A binder for this site on a bacterial CooT family nickel-binding protein faces a mixed chemical problem: a strand whose backbone offers hydrogen bonds, and whose side chains place hydrophobic groups next to charged ones.

Target sequence: MCQSNVYFLKNGQEELFMKDVSLLKPGAEEGELYLEGILGEQKKIRAKIKELQLTEHKIILELV

Starting design, a 90-residue minibinder: GPLPVSITLVLDDNNIAKITVFDKNGNVRAQLDEPVVVTEADFLEIADNLSRMAEAGDEEARARLAALVEKYPGLKPIQDEMDRVLAEMQ

Backbone model:
Amino acid sequence: MCQSNVYFLKNGQEELFMKDVSLLKPGAEEGELYLEGILGEQKKIRAKIKELQLTEHKIILELV
Amino acid sequence: GPLPVSITLVLDDNNIAKITVFDKNGNVRAQLDEPVVVTEADFLEIADNLSRMAEAGDEEARARLAALVEKYPGLKPIQDEMDRVLAEMQ
């Protein structure tokens, strides 16, 4: 997945969680996502994938 | 970027996927004809391969998408549209 900005929804509004994500995949635990940035940053978040806008390089998560 | 289309993927709470391909003006070029239930892992793999095809004409991603269509035949309309997009990028 080429360089996408990842947001989560909070009260119906998008809030930036992580810029320039190069990898997004299911994490080790149920309900967990693993994210890796283009510079090797690593984050985990308990969230469900809601929407991907590939051309806009935008990923929207819903926190669980 | 060089993409002649926009691609939006949505996964609902029941793991039903909605995939829509739009032209430059926001008009729908293709979408799924029926509900397709996918795992979250496969949903992400579908999205990754669609992105690689649209941005770089990635032949490996095209092959990996074909394998996903074998697993989820309902994805066929999206595969067909992506082949048209790749031809337009030529």

Every structure and effect on binding described here is a computed estimate, not a measurement. Each variant is made from the best design so far, called the reference, and its mutation is carried forward only if predicted binding improves.

E45, in the binder's first helix, has no steady target contact. Does E45R reduce the binder's predicted affinity?

Result: Yes, greatly. The variant cannot be placed reliably on the target. The charge reversal may matter, but the contacts offer no explanation.

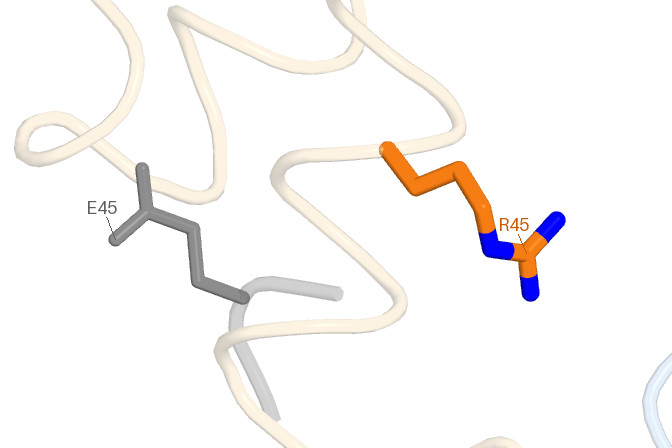
E45R overlaid on the reference pose, with the old side chain gray and the new one orange; target residues, blue in close-ups, are too distant to appear here. The close-ups each come from a single predicted structure, whose polar contacts are dashed; a bond that most other predictions lack is treated as absent in the text.

D48, in the same helix, hydrogen-bonds to the backbone of target M1. Is the D48I variant predicted to bind less well than the reference?

Result: Yes, less well. I48 only grazes target M1 and L24. Its side chain cannot hydrogen-bond, and it probably gains too little packing to compensate.

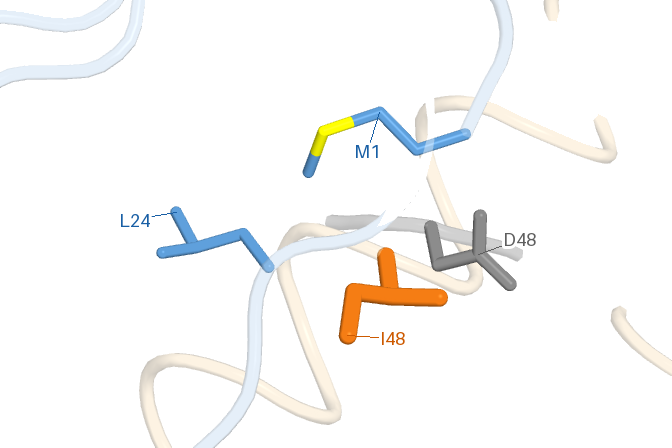
D48I with target M1 and L24.

Binder E55 lightly touches target C2, L54 and H57. Briefly: E55Q and predicted binding?

Result: Impairs it severely, leaving no dependable binding mode. Glutamine is about the size of glutamate, which suggests that the negative charge matters.

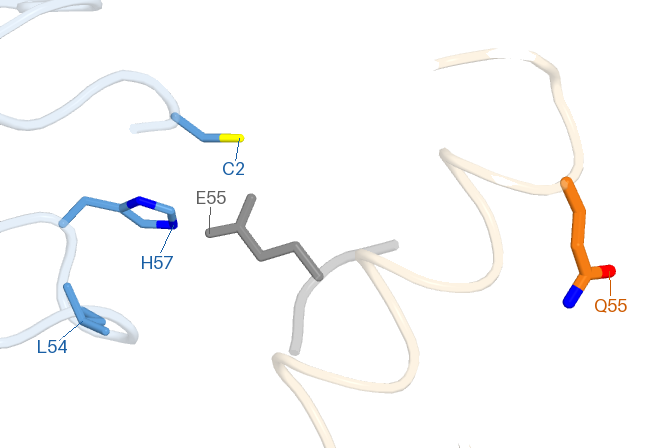
E55Q overlaid on the reference pose, with target C2, L54 and H57.

D12, on the binder's first strand, brushes target K48. Does D12Y reduce computed affinity?

Result: Yes, sharply, and the binder's placement becomes uncertain. Aspartate may provide an attraction to the lysine that a bulky, neutral tyrosine cannot.

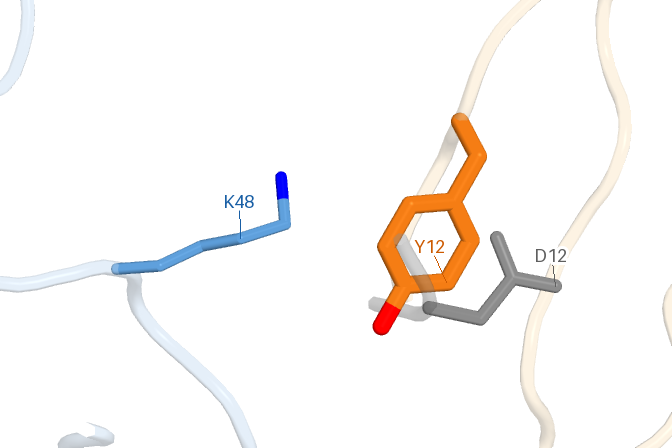
D12Y overlaid on the reference pose, with target K48.

F43, in the binder's first helix, rests against target I49 and L52. Is the F43W variant expected to bind less well than the reference?

Result: Yes, far less well. No convincing complex emerges, perhaps because the larger indole ring does not fit against these aliphatic side chains.

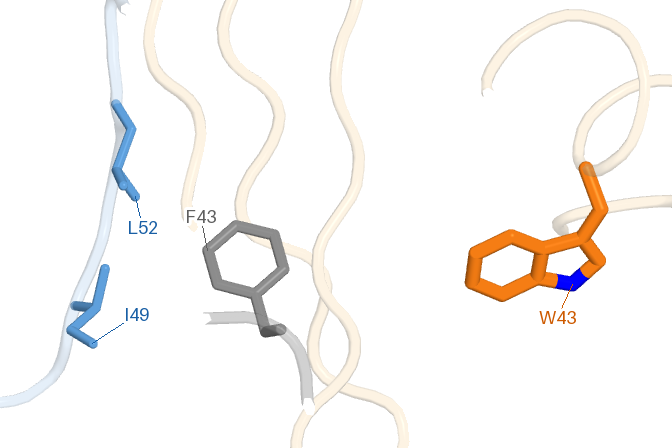
F43W overlaid on the reference pose, with target I49 and L52.

Binder I7 pairs backbone to backbone with target L54, packs against it, and makes a backbone hydrogen bond to target T55. What does I7Y do to modelled binding?

Result: Impairs it greatly, with no reliable docking. A long aromatic side chain may crowd L54 and disturb the strand pairing.

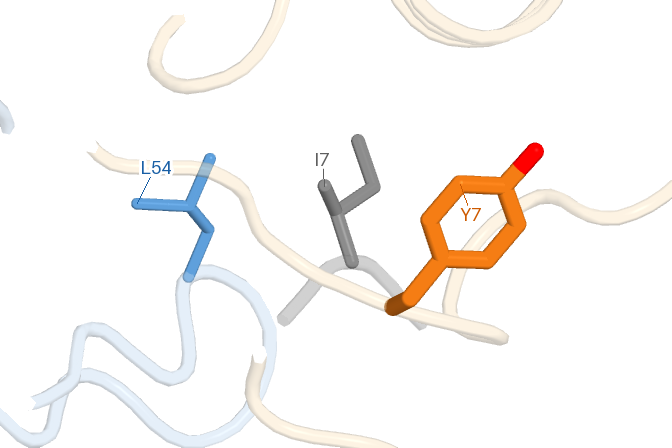
I7Y overlaid on the reference pose, with target L54.

Binder F43, which contacts target I49 and L52, can also be made smaller. Does F43L reduce predicted affinity?

Result: Yes, by a wide margin, and the arrangement of the complex is unclear. Since leucine and tryptophan both fare badly, the site seems to need phenylalanine's size and shape as well as its hydrophobicity.

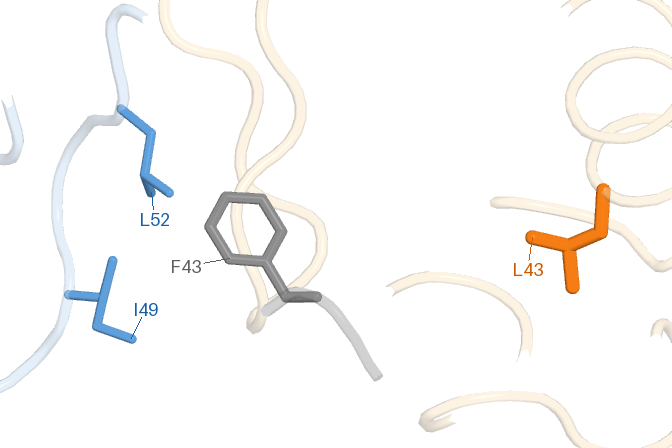
F43L overlaid on the reference pose, with target I49 and L52.

Binder L44 lies against target L24, K25, P26 and I49. Is the L44V variant predicted to bind less well than the reference?

Result: Yes, much less well. V44 keeps L24 and I49 but loses K25 and P26, while binder E40 loses its hydrogen bond and packing with I49. Valine is probably too short to span this patch.

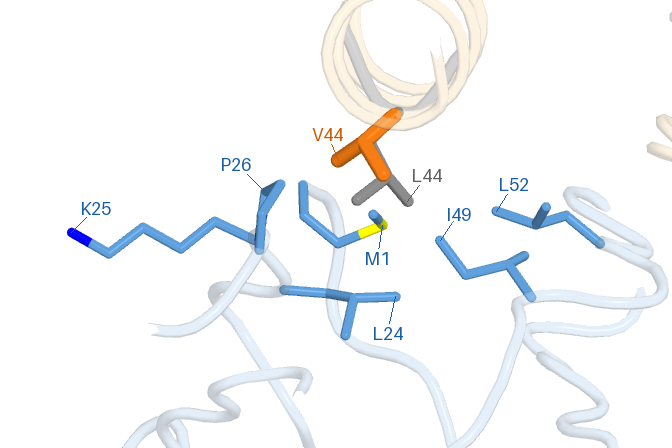
L44V with target M1, L24, K25, P26, I49 and L52.

Binder E40 hydrogen-bonds to the backbone of target I49 and packs against that residue. Briefly: E40G and computed binding?

Result: Weakens it greatly. G40 makes no lasting target contact. Removing the side chain likely takes away an anchor for the helix.

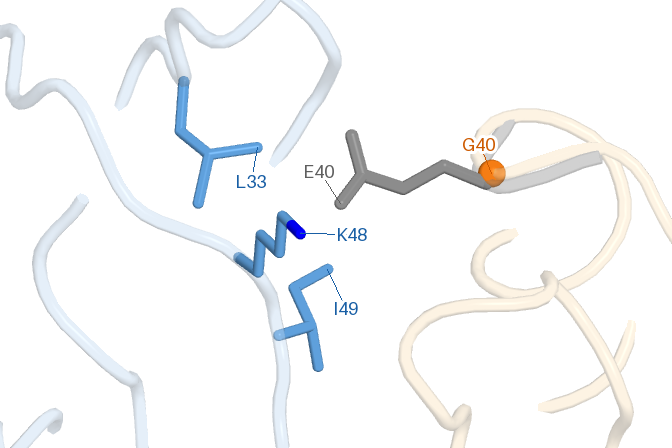
E40G with target L33, K48 and I49.

S6, on the binder's first strand, just reaches target T55 and E56. Does S6N reduce expected affinity?

Result: No, it stays about the same, and the reference keeps serine. N6 hydrogen-bonds to T55 and packs against it, but the cost of stripping water from these polar groups may cancel the gain.

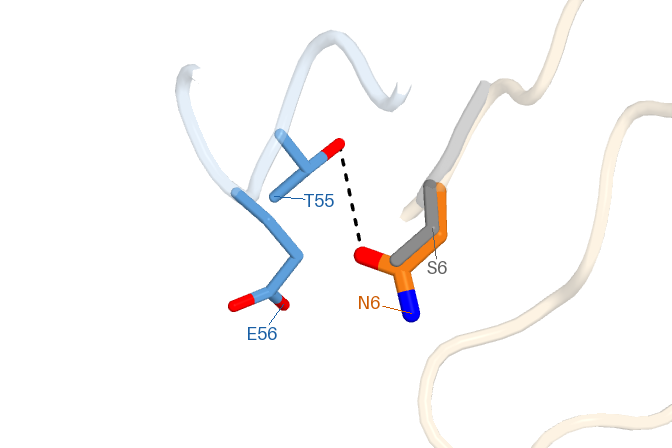
S6N with target T55 and E56.

A47, in the binder's first helix, makes glancing contact with target M1, L52 and L54. Does the A47I variant bind less well than the reference in the predictions?

Result: Yes, far less well. I47 packs against L52, but packing is lost between binder L9 and target L54, binder E40 and target I49, and binder F43 and target L52. The added bulk plausibly props the helix away from the target.

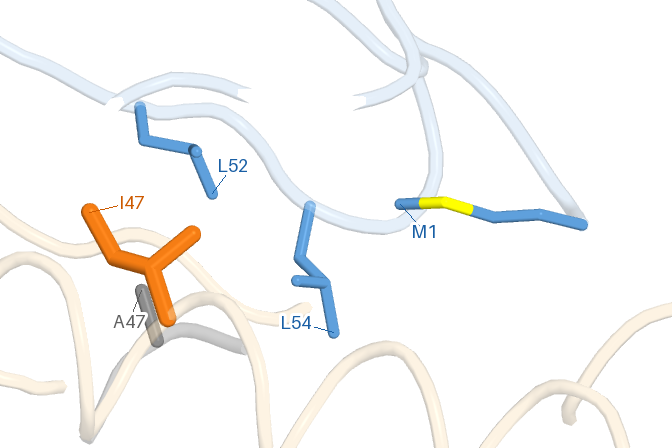
A47I with target M1, L52 and L54.

D13, in a binder loop, sits near the like-charged target E62. What does D13Y do to predicted binding?

Result: Impairs it severely, and no trustworthy pose remains. Removing a repulsion might be expected to help, so the contact does not explain this. Aspartate may support the loop's shape.

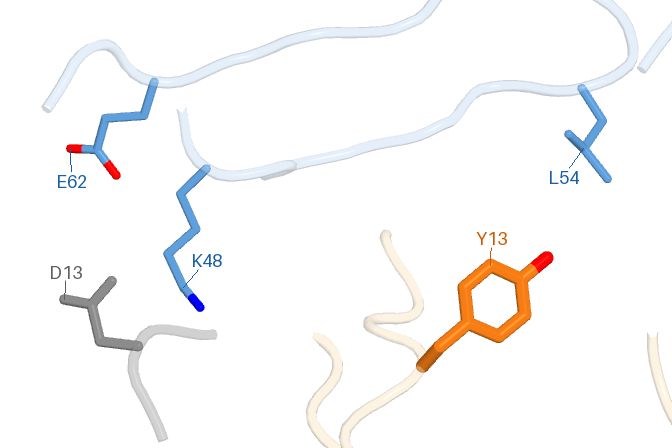
D13Y overlaid on the reference pose, with target K48, L54 and E62.

Binder L44 covers the patch formed by target L24, K25, P26 and I49. Does L44S reduce modelled affinity?

Result: Yes, drastically. The binder has no well-defined position on the target. Together with L44V, this suggests that the patch needs a hydrophobic side chain with leucine's reach.

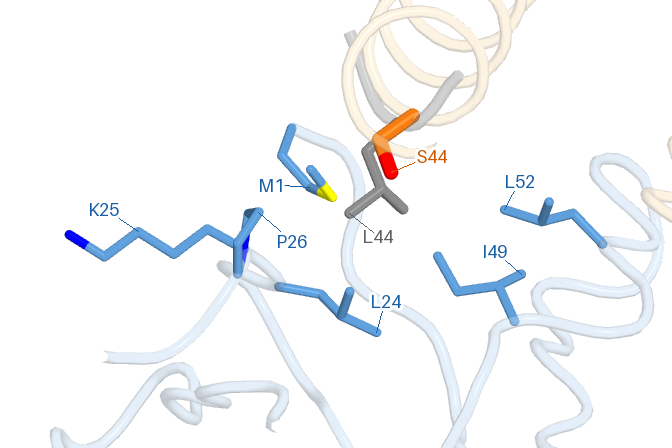
L44S with target M1, L24, K25, P26, I49 and L52.

Binder L11 shares a backbone-to-backbone hydrogen bond with target K50. Is the L11E variant expected to bind less well than the reference?

Result: Yes, much less well. The backbone bond survives, but the binder shifts: its T8 stops packing against target E51, and its E40 loses its hold on target I49. Leucine may support the binder's own fold in a way a charged residue cannot.

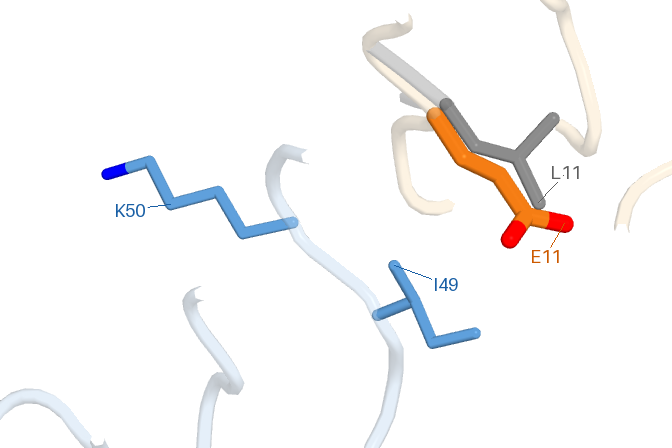
L11E with target I49 and K50.

S51, in the binder's first helix, sits against target L54. Briefly: S51L and predicted binding?

Result: Improves it, and this variant becomes the reference. L51 packs against target T55 as well as L54. Binder A47 now packs against L54 too, and binder D12 gains a backbone hydrogen bond to target K48, although binder L44 loses target K25. Leucine probably buries the hydrophobic L54 better than a small, polar serine does.

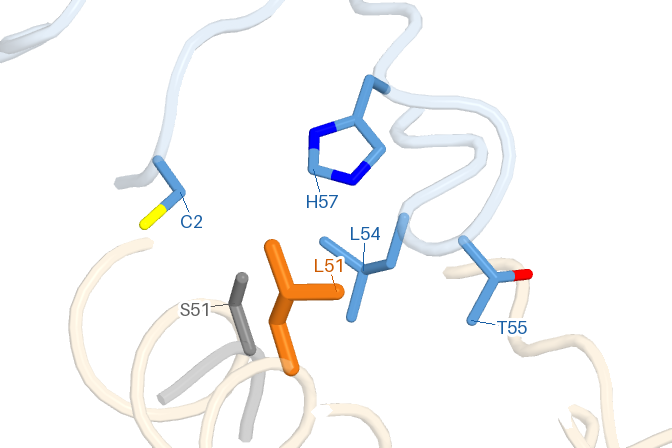
S51L with target C2, L54, T55 and H57.

In the reference carrying S51L, binder A47 rests on target L54. Does A47G reduce predicted affinity?

Result: No, it raises it, and the mutation is kept. G47 only skims target L52 and L54, while binder L50 gains packing against L54. The backbone bond from binder D12 to target K48 is lost. Glycine usually destabilizes a helix, but here it may let the helix settle closer, consistent with the poor showing of A47I in the starting design.

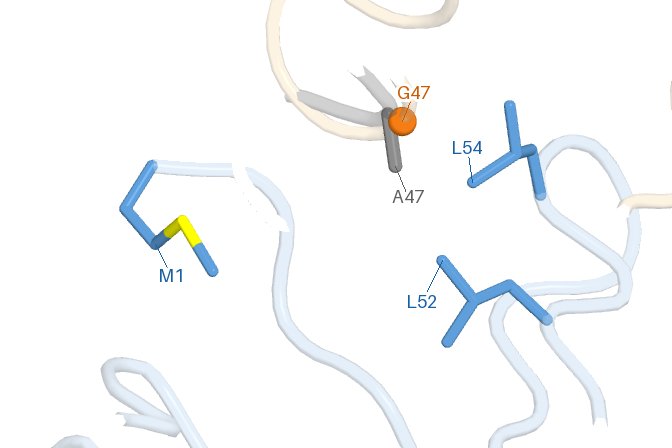
A47G with target M1, L52 and L54.

The best design overall is A47G+S51L, which is predicted to bind far better than the start and has a confidently modelled interface.

Final sequence: GPLPVSITLVLDDNNIAKITVFDKNGNVRAQLDEPVVVTEADFLEIGDNLLRMAEAGDEEARARLAALVEKYPGLKPIQDEMDRVLAEMQ

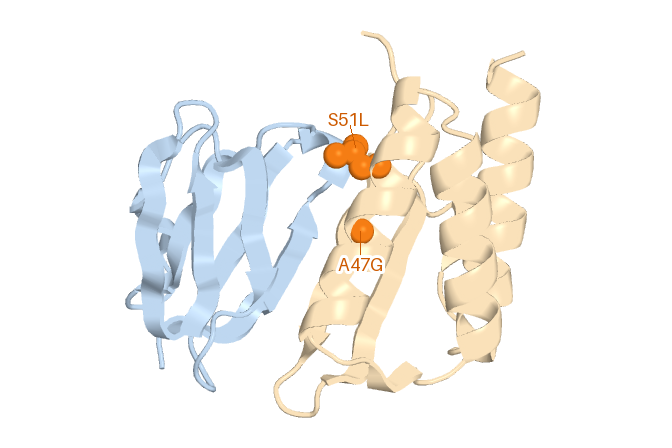
The whole final complex, with the target pale blue, the binder pale orange and the A47G+S51L positions shown as orange spheres.

The predictions favor a binder that pairs a strand with the target and lays a helix over the neighboring hydrophobic side chains. Binder I7, L9 and L11 make the backbone pairing with target L54, L52 and K50. On the helix, the preferred residues are phenylalanine at 43 against target I49 and L52, leucine at 44 against target L24, I49 and L52, and leucine at 51 against target C2, L54 and T55. Position 47 does best when small, with glycine preferred when L51 is present.

Around this core, the predictions favor keeping the binder's acidic residues. E40 hydrogen-bonds to the backbone of target I49, and E55 to target H57 in the final design. Binder D12, D13, E45 and D48 each outperform the one replacement tried, and D13 ends up in a salt bridge with target K50. The changes to avoid for predicted binding are added bulk at binder positions 7 and 47, a larger or smaller side chain at 43, a short or polar one at 44, and a negative charge at 11.